The target is a bacterial antibiotic biosynthesis monooxygenase.

Target sequence: MPAPALAPLPEPPYVAVVFTSLRAAVDPEGYAAAAAAMDGLAAGQPGYLAHEGVRDPATGLGITVSYWRTEADARAWKAVADHRGAQRLGSERWYADYRVVVAEVTRAYRSGPRPPSEPDPGSEPST

Starting nanobody, numbered sequentially along the chain: EVQLVESGGGVVQPGGSLRLSCVASRIDLRLNDPAWYRQTPGNQRDWLATITSEGLAVYADSVKGRFTVSRDNAKNTVYLQMNSLRPEDTALYYCRDLKLAYWGQGTLVTVSS

Predicted structure:
């Protein structure tokens, strides 16, 4: 079975928006449709770079990261998402809890094939 | 060199139908959520439809009931069936995987009498 691939990202700087949530036990099919629509809308927004995420089916814990060229782009998307959620998708009913963290990305690293005898000196993230 | 190549555009009369195709190379659409967008000059690209890897199709209100998105995983291809076309559907149509950071050339649909 093919494995998922990580989205390509440009060189920093850019902005990461981390959405961490706990699913409420309501309407899993409606949530799936709402999430797919929001993902489609986000990918069409100015400054969108990528998104990635997982949700643990046992606990309902989900973590999604979206990447934006600038903080202004991320804020503009948040305004669109808030308006659409309030009007059409009822986003407040999907989650028992959630938080959003917005971070400026100053450094980024990606693994790749390495010669077996060589360490990877540049892969450690910043502190 | 990952490519999603759109085709099937053309000139059609109001009320007509077209089917657009989007052929993927170097990515596996079974693991991805391809989506259709359209753009008129001077405007941002508008999201139209997504079909998820699990087969869930979702639509923007402007096209719901007239457009149908589908996929053929054996051909690594996504389709947009467009029925009851209107002059306001005239646009450049794009296929995109939600994880990709680029847009192709698109395929032009013109709806006019």
């Amino acid at each position: 079975m093919p494995a998922p691939a990580l989205a390509p990202l440009p060189e920093p700087p850019y902005v990461a928006v981390v959405f961490t949530s706990l699913r409420a036990a309501v309407d899993p099919e409606g949530y799936a449709a709402a999430a797919a629509a929001m993902d489609g809308l986000a990918a069409g927004q100015p400054g969108y770079l990528a998104h990635e995420g997982v949700r643990d089916p046992a606990t309902g814990l989900g973590i999604t990261v979206s990447y934006w060229r600038t903080e202004a782009d991320a804020r503009a998307w948040k305004a669109v998402a808030d308006h659409r959620g309030a009007q059409r998708l009822g986003s407040e009913r999907w989650y028992a809890d959630y938080r959003v963290v917005v971070a400026e990305v100053t450094r980024a690293y990606r693994s790749g094939p390495r010669p077996p005898s060589e360490p990877d000196p540049g892969s450690e993230p910043s502190t | 060199e990952v490519q999603l190549v759109e085709s099937g555009g053309g000139v059609v009369q109001p009320g007509g139908s077209l089917r657009l195709s989007c052929v993927a190379s170097r990515i596996d659409l079974r693991l991805n959520d391809p989506a259709w967008y359209r753009q008129t000059p001077g405007n941002q690209r508008d999201w139209l439809a997504t079909i998820t890897s699990e087969g869930l199709a979702v639509y923007a209100d402007s096209v719901k009931g007239r457009f149908t998105v589908s996929r053929d995983n054996a051909k690594n291809t996504v389709y947009l069936q467009m029925n009851s076309l209107r002059p306001e559907d005239t646009a450049l149509y794009y296929c995109r995987d939600l994880k990709l950071a680029y847009w192709g050339q698109g395929t032009l649909v013109t709806v006019s009498s």

All structures here were modeled, so every effect on binding is a prediction rather than a measurement.

## Round 1: V58I + L98R

The binder's Val58, in CDR2, rested on the target's helical Ala33 and Ala36. Leu98, in CDR3, lay against target Asp39 and Gly40 and made a backbone hydrogen bond to Tyr48. V58I + L98R was flagged as probably far looser than the parent, here the starting design, which was kept. The variant could not be placed reliably. Both swaps added bulk against a helix, which may have crowded the fit.

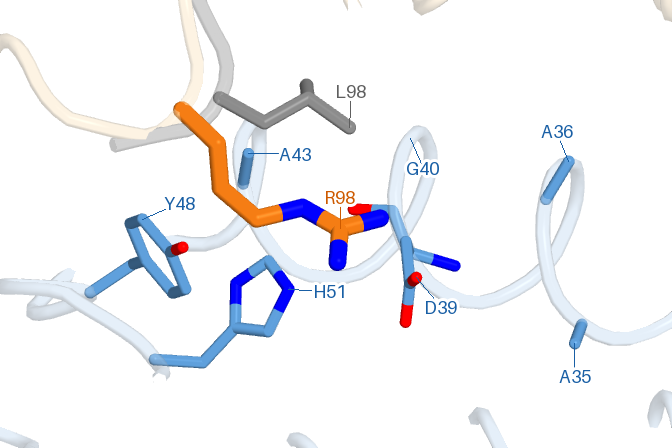
L98R overlaid on the parent's pose near target Asp39, Gly40 and Tyr48, with the old side chain gray, the new one orange and target residues blue. Here and below, any dashes link polar atoms that lie close in one sampled model; the text counts only contacts that most of the models share.

## Round 2: K99F + A101S

In CDR3, Lys99 grazed target Ala5, Ala7 and His51, while Ala101 brushed Leu49. Against the parent, K99F + A101S was predicted to make a much poorer binder, and it was dropped. No dependable binding arrangement emerged. A rigid ring may have fitted worse than flexible lysine, although the serine could also have contributed.

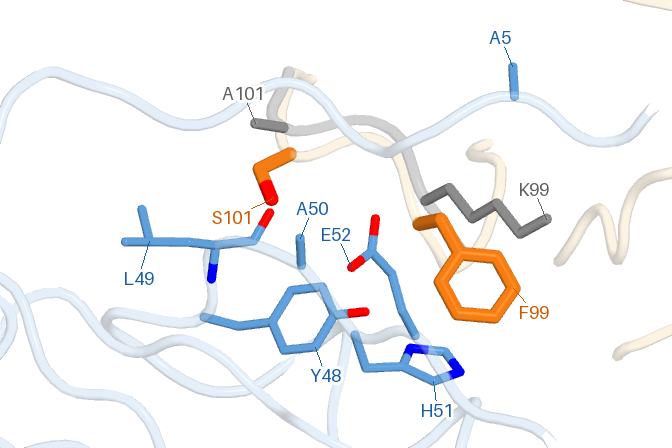
K99F + A101S overlaid on the parent's pose near target Ala5, Leu49 and His51.

## Round 3: L56D

The binder's Leu56, in CDR2, covered target Ala32 and Ala33. The L56D change hurt predicted binding badly and was discarded. Its position on the target was uncertain. Alanine methyl groups offer a carboxylate nothing in exchange for the water it must shed, so this patch probably needed a nonpolar partner.

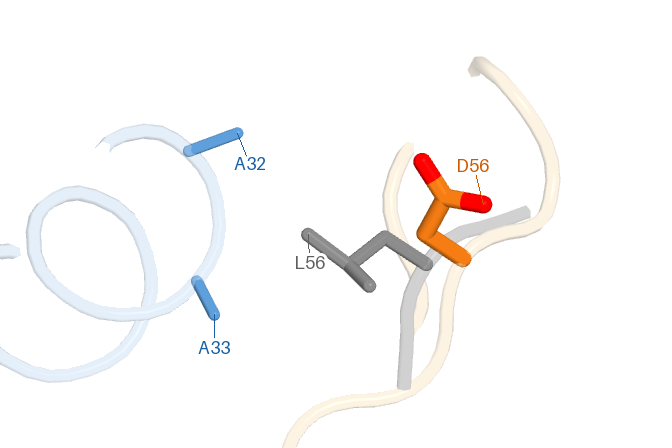
L56D beside target Ala32 and Ala33.

## Round 4: R96K + K99R

Arg96, in CDR3, hydrogen-bonded to the backbone of target Ala43 and leaned on Tyr48; Lys99 had only its glancing contacts. According to the prediction, R96K + K99R bound the target better than the parent, which it replaced.

Lys96 gave up the hydrogen bond and the Tyr48 contact but sat against target Ala43, as Leu98 now did too. Arg99 gained a hydrogen bond to the backbone of target Ala5. Arginine's longer reach may have secured the target's N-terminal loop, though neither swap was tested alone.

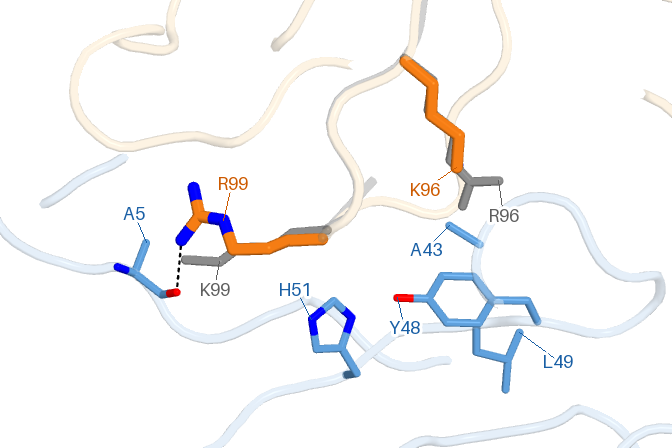
R96K + K99R near target Ala5, Ala43 and Tyr48.

## Round 5: L31I + R99D

Leu31, in CDR1, touched target Pro2, and Arg99 held the backbone of Ala5. The L31I + R99D variant's predicted binding fell far below the parent's, and it was set aside. It had no trustworthy placement. Aspartate is short and cannot donate a hydrogen bond to a backbone carbonyl, a plausible cause, although isoleucine's altered branching may also have mattered.

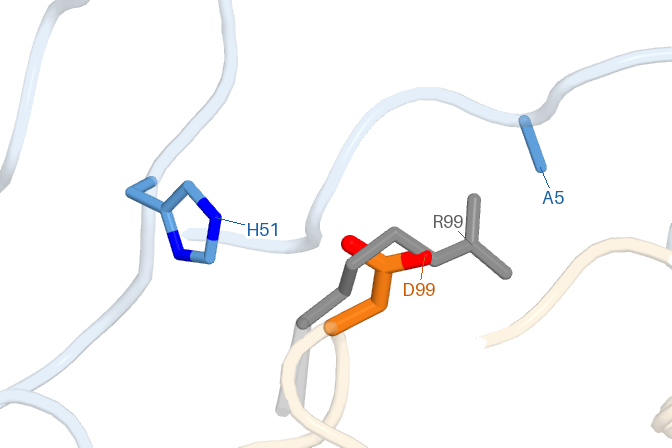
R99D overlaid on the parent's pose near target Ala5 and His51.

## Round 6: V58L + R99L

Val58 sat on target Ala33 and Ala36, and Arg99 still bonded to Ala5. V58L + R99L was flagged as probably much looser than the parent and was not kept. Modeling left its docking unresolved. Leucine at 99 had no side-chain hydrogen-bond donor, and leucine at 58 needed more room than valine; either could have been responsible.

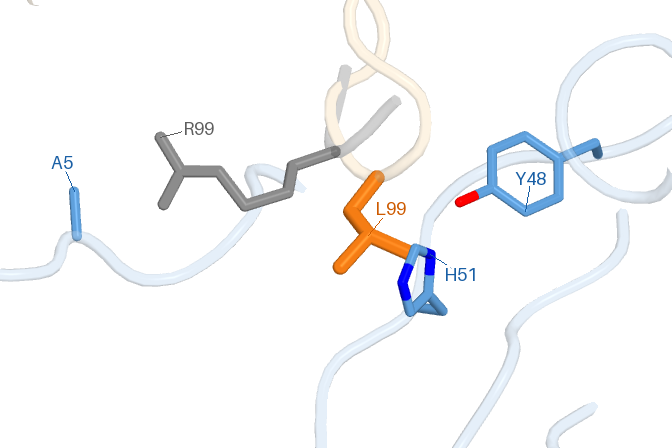
R99L overlaid on the parent's pose near target Ala5, Tyr48 and His51.

## Round 7: P34M + A101P

Pro34, in CDR1, had no lasting contact with the target, and Ala101 only skimmed target Tyr48 and Leu49. P34M + A101P was predicted to yield a better binder and became the parent.

Met34 also made no consistent contact, but Pro101 settled against target Pro8. Elsewhere, binder Thr50 gained packing and a backbone hydrogen bond at target Ala36, Lys96 reached Tyr48, and binder Tyr37 lost touch with Ala43. Proline may have stiffened CDR3 while adding nonpolar contact, but an indirect effect of Met34 was equally possible.

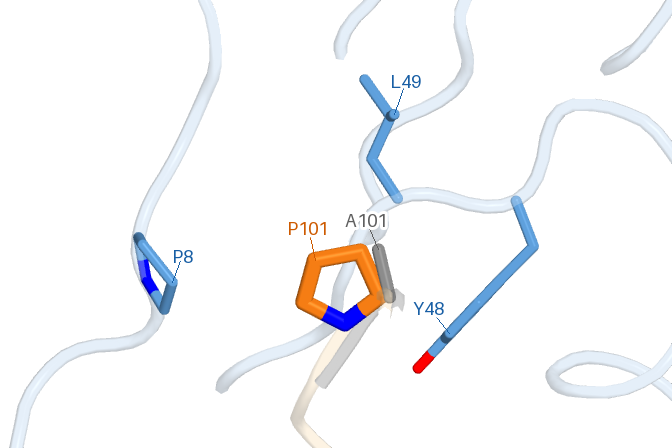
A101P near target Pro8, Tyr48 and Leu49.

## Round 8: V58L + R99H

Val58 now nestled among target Ala33, Ala36 and Ala37, while Arg99 kept its bond to Ala5. The V58L + R99H change sharply weakened predicted binding, so the parent stayed. No convincing complex was obtained. Histidine can donate a hydrogen bond but lacks arginine's reach. Because V58L was also present in round 6, it could have accounted for both results.

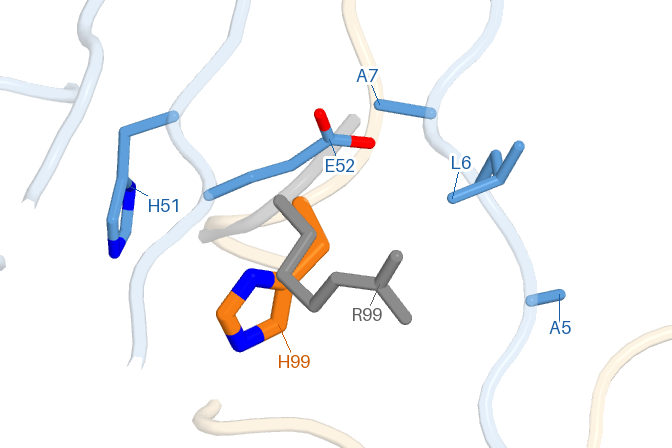
R99H overlaid on the parent's pose near target Ala5, Ala7 and His51.

## Round 9: R30W + V58T

Arg30, in CDR1, lightly touched target Pro2, and Val58 occupied its alanine patch. According to the prediction, R30W + V58T bound worse than the parent, and it was dropped.

Trp30 lay against target Met1, while Thr58 kept Ala36 and Ala37 but lost Ala33. Threonine's valine-like shape may have preserved the docking while its hydroxyl suited the methyl groups less well. The tryptophan's share could not be separated.

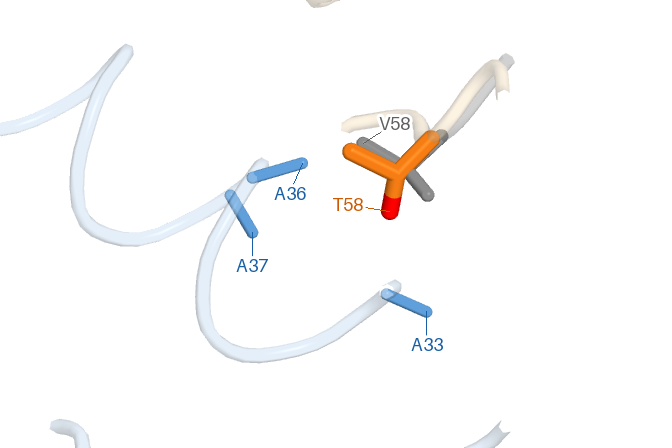
V58T beside target Ala33, Ala36 and Ala37.

## Round 10: D28T + T52F

Asp28, in CDR1, and Thr52, in CDR2, made faint contact with target Pro2 and Ala36, respectively. D28T + T52F greatly underperformed the parent in predicted binding and was discarded. The model could not settle on a placement. A phenyl ring may have been too large beside the helix, though the sparse original contacts explained little.

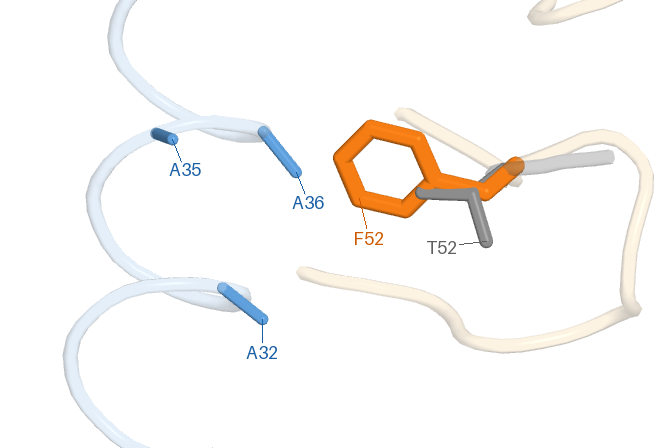
T52F overlaid on the parent's pose near target Ala32, Ala35 and Ala36.

## Round 11: V58Y

Val58 spanned target Ala33, Ala36 and Ala37. V58Y was flagged as probably far looser than the parent and was not carried forward. No reliable bound structure resulted. This lone swap gave the clearest sign that space at 58 was limited: alanines let a partner approach the helix closely, and tyrosine probably forced the surfaces apart.

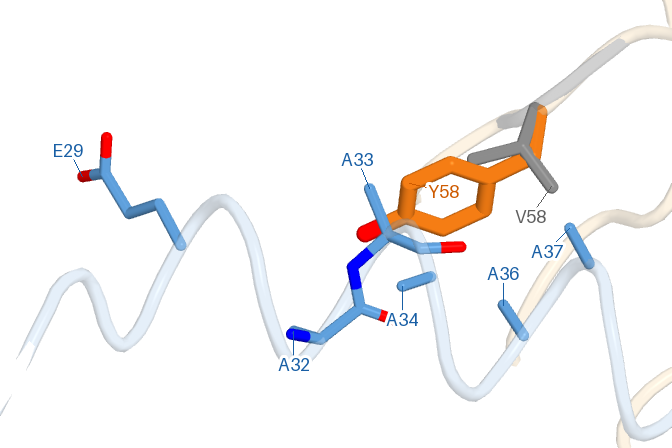
V58Y overlaid on the parent's pose near target Ala33, Ala36 and Ala37.

## Round 12: T50E

Thr50, in CDR2, sat against target Ala36 and hydrogen-bonded to its backbone. Against the parent, T50E was predicted to give a much poorer binder, and it was rejected. Its docking was indeterminate. Glutamate probably replaced a compact hydrogen-bond donor with a longer, charged group facing backbone carbonyls and the nearby target Asp39.

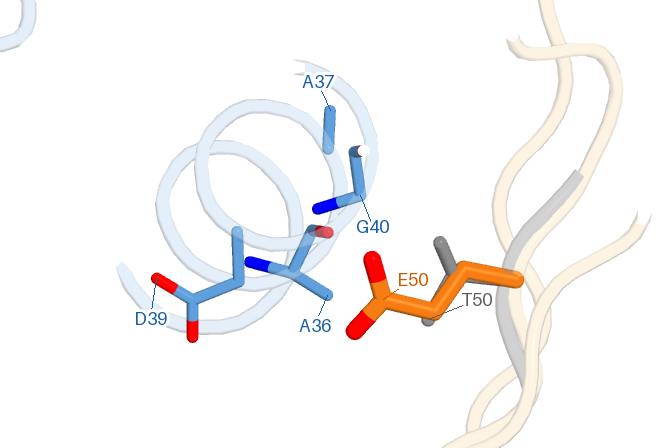
T50E overlaid on the parent's pose near target Ala36, Asp39 and Gly40.

## Round 13: L56I + L98Y

Leu56 now touched target Ala32, while Leu98 lay across Asp39, Gly40 and Ala43, its backbone bonded to Tyr48. The L56I + L98Y change hurt predicted binding severely and was dropped.

Tyr98 kept leucine's contacts and added target His51, but Ile56 only grazed Ala32. Binder Thr50 lost both its interactions with Ala36, and Lys96 lost Tyr48. The larger ring may have levered CDR2 off the helix, or isoleucine may have fitted it poorly.

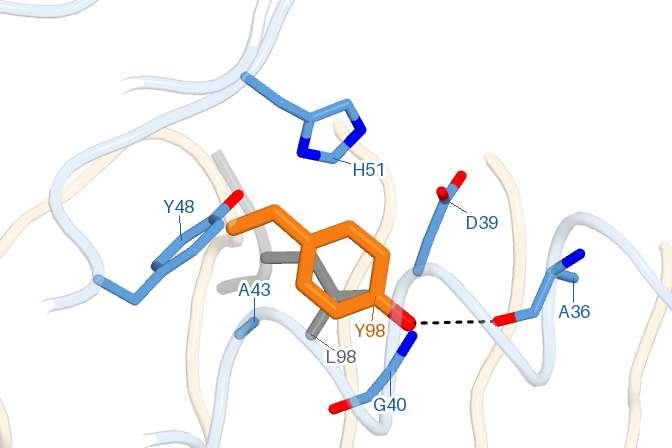
L98Y near target Asp39, Gly40, Ala43, Tyr48 and His51.

## Round 14: L56F + L98G

Leu56 again started on target Ala32, and Leu98 on Asp39, Gly40 and Ala43. According to the prediction, L56F + L98G bound worse than the parent, which was retained.

Phe56 merely brushed target Glu29 and Ala32. Gly98 kept the backbone bond to Tyr48, which needs no side chain, but lost the helix contacts. Binder Thr50 also let go of Ala36, and Lys96 of Ala43. Glycine probably left a gap, and the ring at 56 did not appear to compensate.

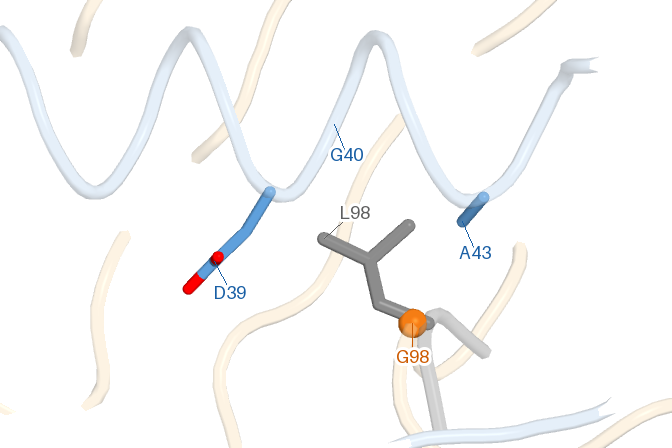
L98G beside target Asp39, Gly40 and Ala43.

## Round 15: N32E

Asn32, in CDR1, made no persistent contact with the target. The N32E variant outperformed the parent in predicted binding and took its place. Glu32 likewise stayed clear of the target, and binder Lys96 lost its contact with Tyr48. The contacts did not explain the gain; an effect on loop shape or overall charge was possible.

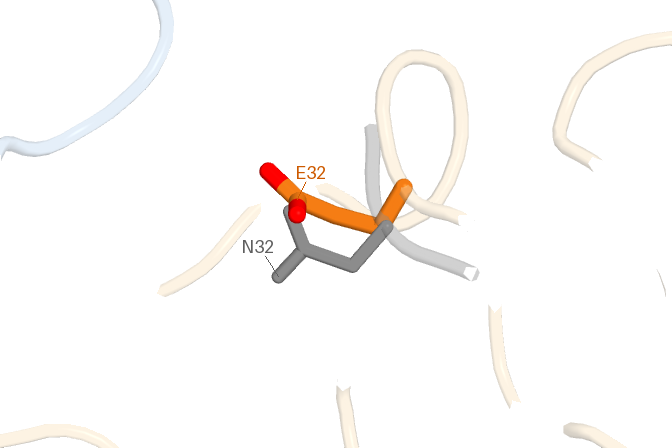
N32E, with no target residue close enough to be drawn.

## Round 16: K96N + L98E

Lys96 touched target Ala43. Leu98 covered Asp39, Gly40 and Ala43, with backbone bonds to Tyr48 and now His51. K96N + L98E was flagged as probably much looser than the parent and was discarded. It could not be positioned with any certainty. Glutamate beside target Asp39 probably brought repulsion to a site suited to leucine, while asparagine removed a nearby positive charge.

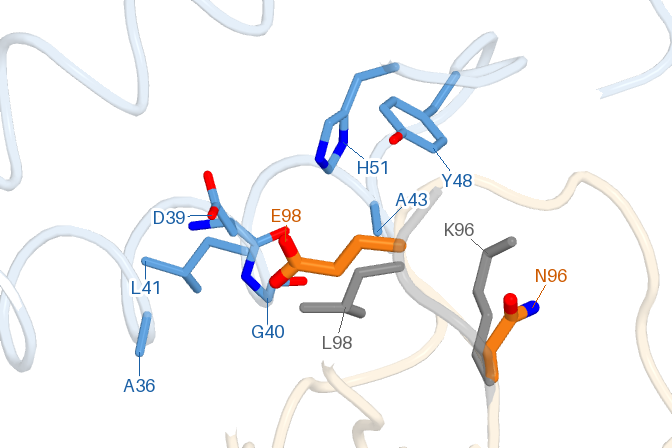
K96N + L98E overlaid on the parent's pose near target Asp39, Gly40 and Ala43.

## Round 17: K96R + P101G

Lys96 rested on target Ala43, and Pro101 on Pro8. K96R + P101G was predicted to leave a far poorer binder than the parent and was not kept.

The nanobody docked differently, with Arg96 forming a salt bridge to target Asp27 and Gly101 making no stable contact. Arginine at 96 had been compatible with the original docking, so a more flexible CDR3 was a plausible cause, though not an isolated one.

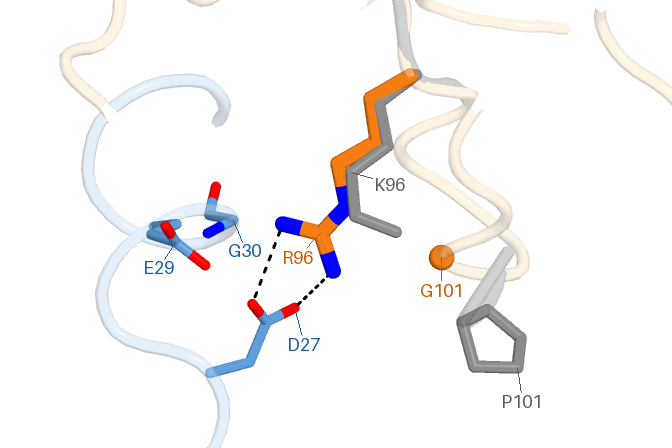
K96R + P101G near target Asp27, Glu29 and Gly30, with the parent laid onto the new pose.

## Round 18: T50L + R99W

Thr50 bonded to the backbone of target Ala36. Arg99 bonded to that of Ala5 and also paired backbone to backbone with His51. The T50L + R99W change greatly reduced predicted binding, and the parent stood. No credible docking was found. Leucine removed the hydroxyl at 50, and tryptophan was probably too bulky and rigid to mimic arginine.

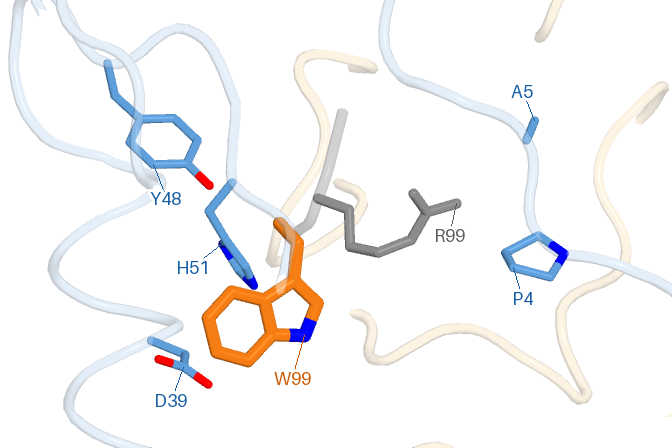
R99W overlaid on the parent's pose near target Pro4, Ala5 and His51.

## The final design

The best design came from round 15 and carried N32E + P34M + R96K + K99R + A101P. It was predicted to bind far better than the starting nanobody, with a confidently modeled interface.

Final sequence: EVQLVESGGGVVQPGGSLRLSCVASRIDLRLEDMAWYRQTPGNQRDWLATITSEGLAVYADSVKGRFTVSRDNAKNTVYLQMNSLRPEDTALYYCKDLRLPYWGQGTLVTVSS

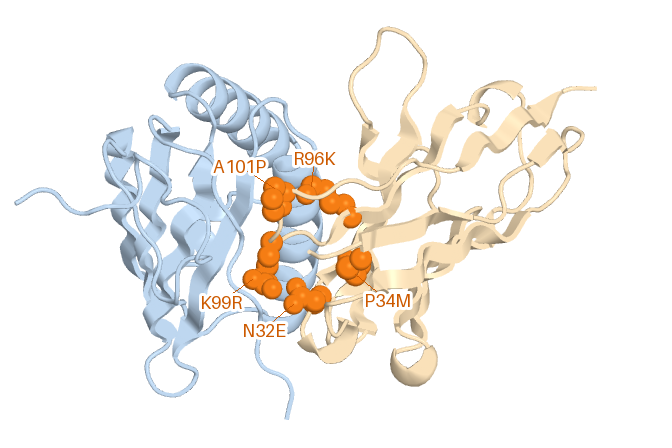
The final complex, with the target pale blue, the binder pale orange and the side chains changed from the start as orange spheres.

The predictions favor a close, mostly nonpolar fit to the target's helix from Ala32 to Gly44. The binder supplied it with leucine at 56, compact valine at 58, a small hydrogen-bond donor at Thr50 and leucine at 98, supported by Lys96 and the untested framework residues Tyr37 and Trp47.

They also favor a CDR3 that holds the target's backbone: the main chain at 98 and 99 bonded to Tyr48 and His51, and the long Arg99 side chain to Ala5. Binder Leu31 and Pro101 provided nonpolar contact with the target's proline-rich N-terminal loop. Glu32 and Met34 belonged to the favored design without steadily touching the target.

The predictions argue most directly against acids at binder positions 50 and 56 and a large ring at 58. Paired swaps also caution against replacing Leu98 or Arg99, placing a ring at 52 or putting glycine at 101. A new contact was no guarantee of better predicted binding when the fit along the helix was lost.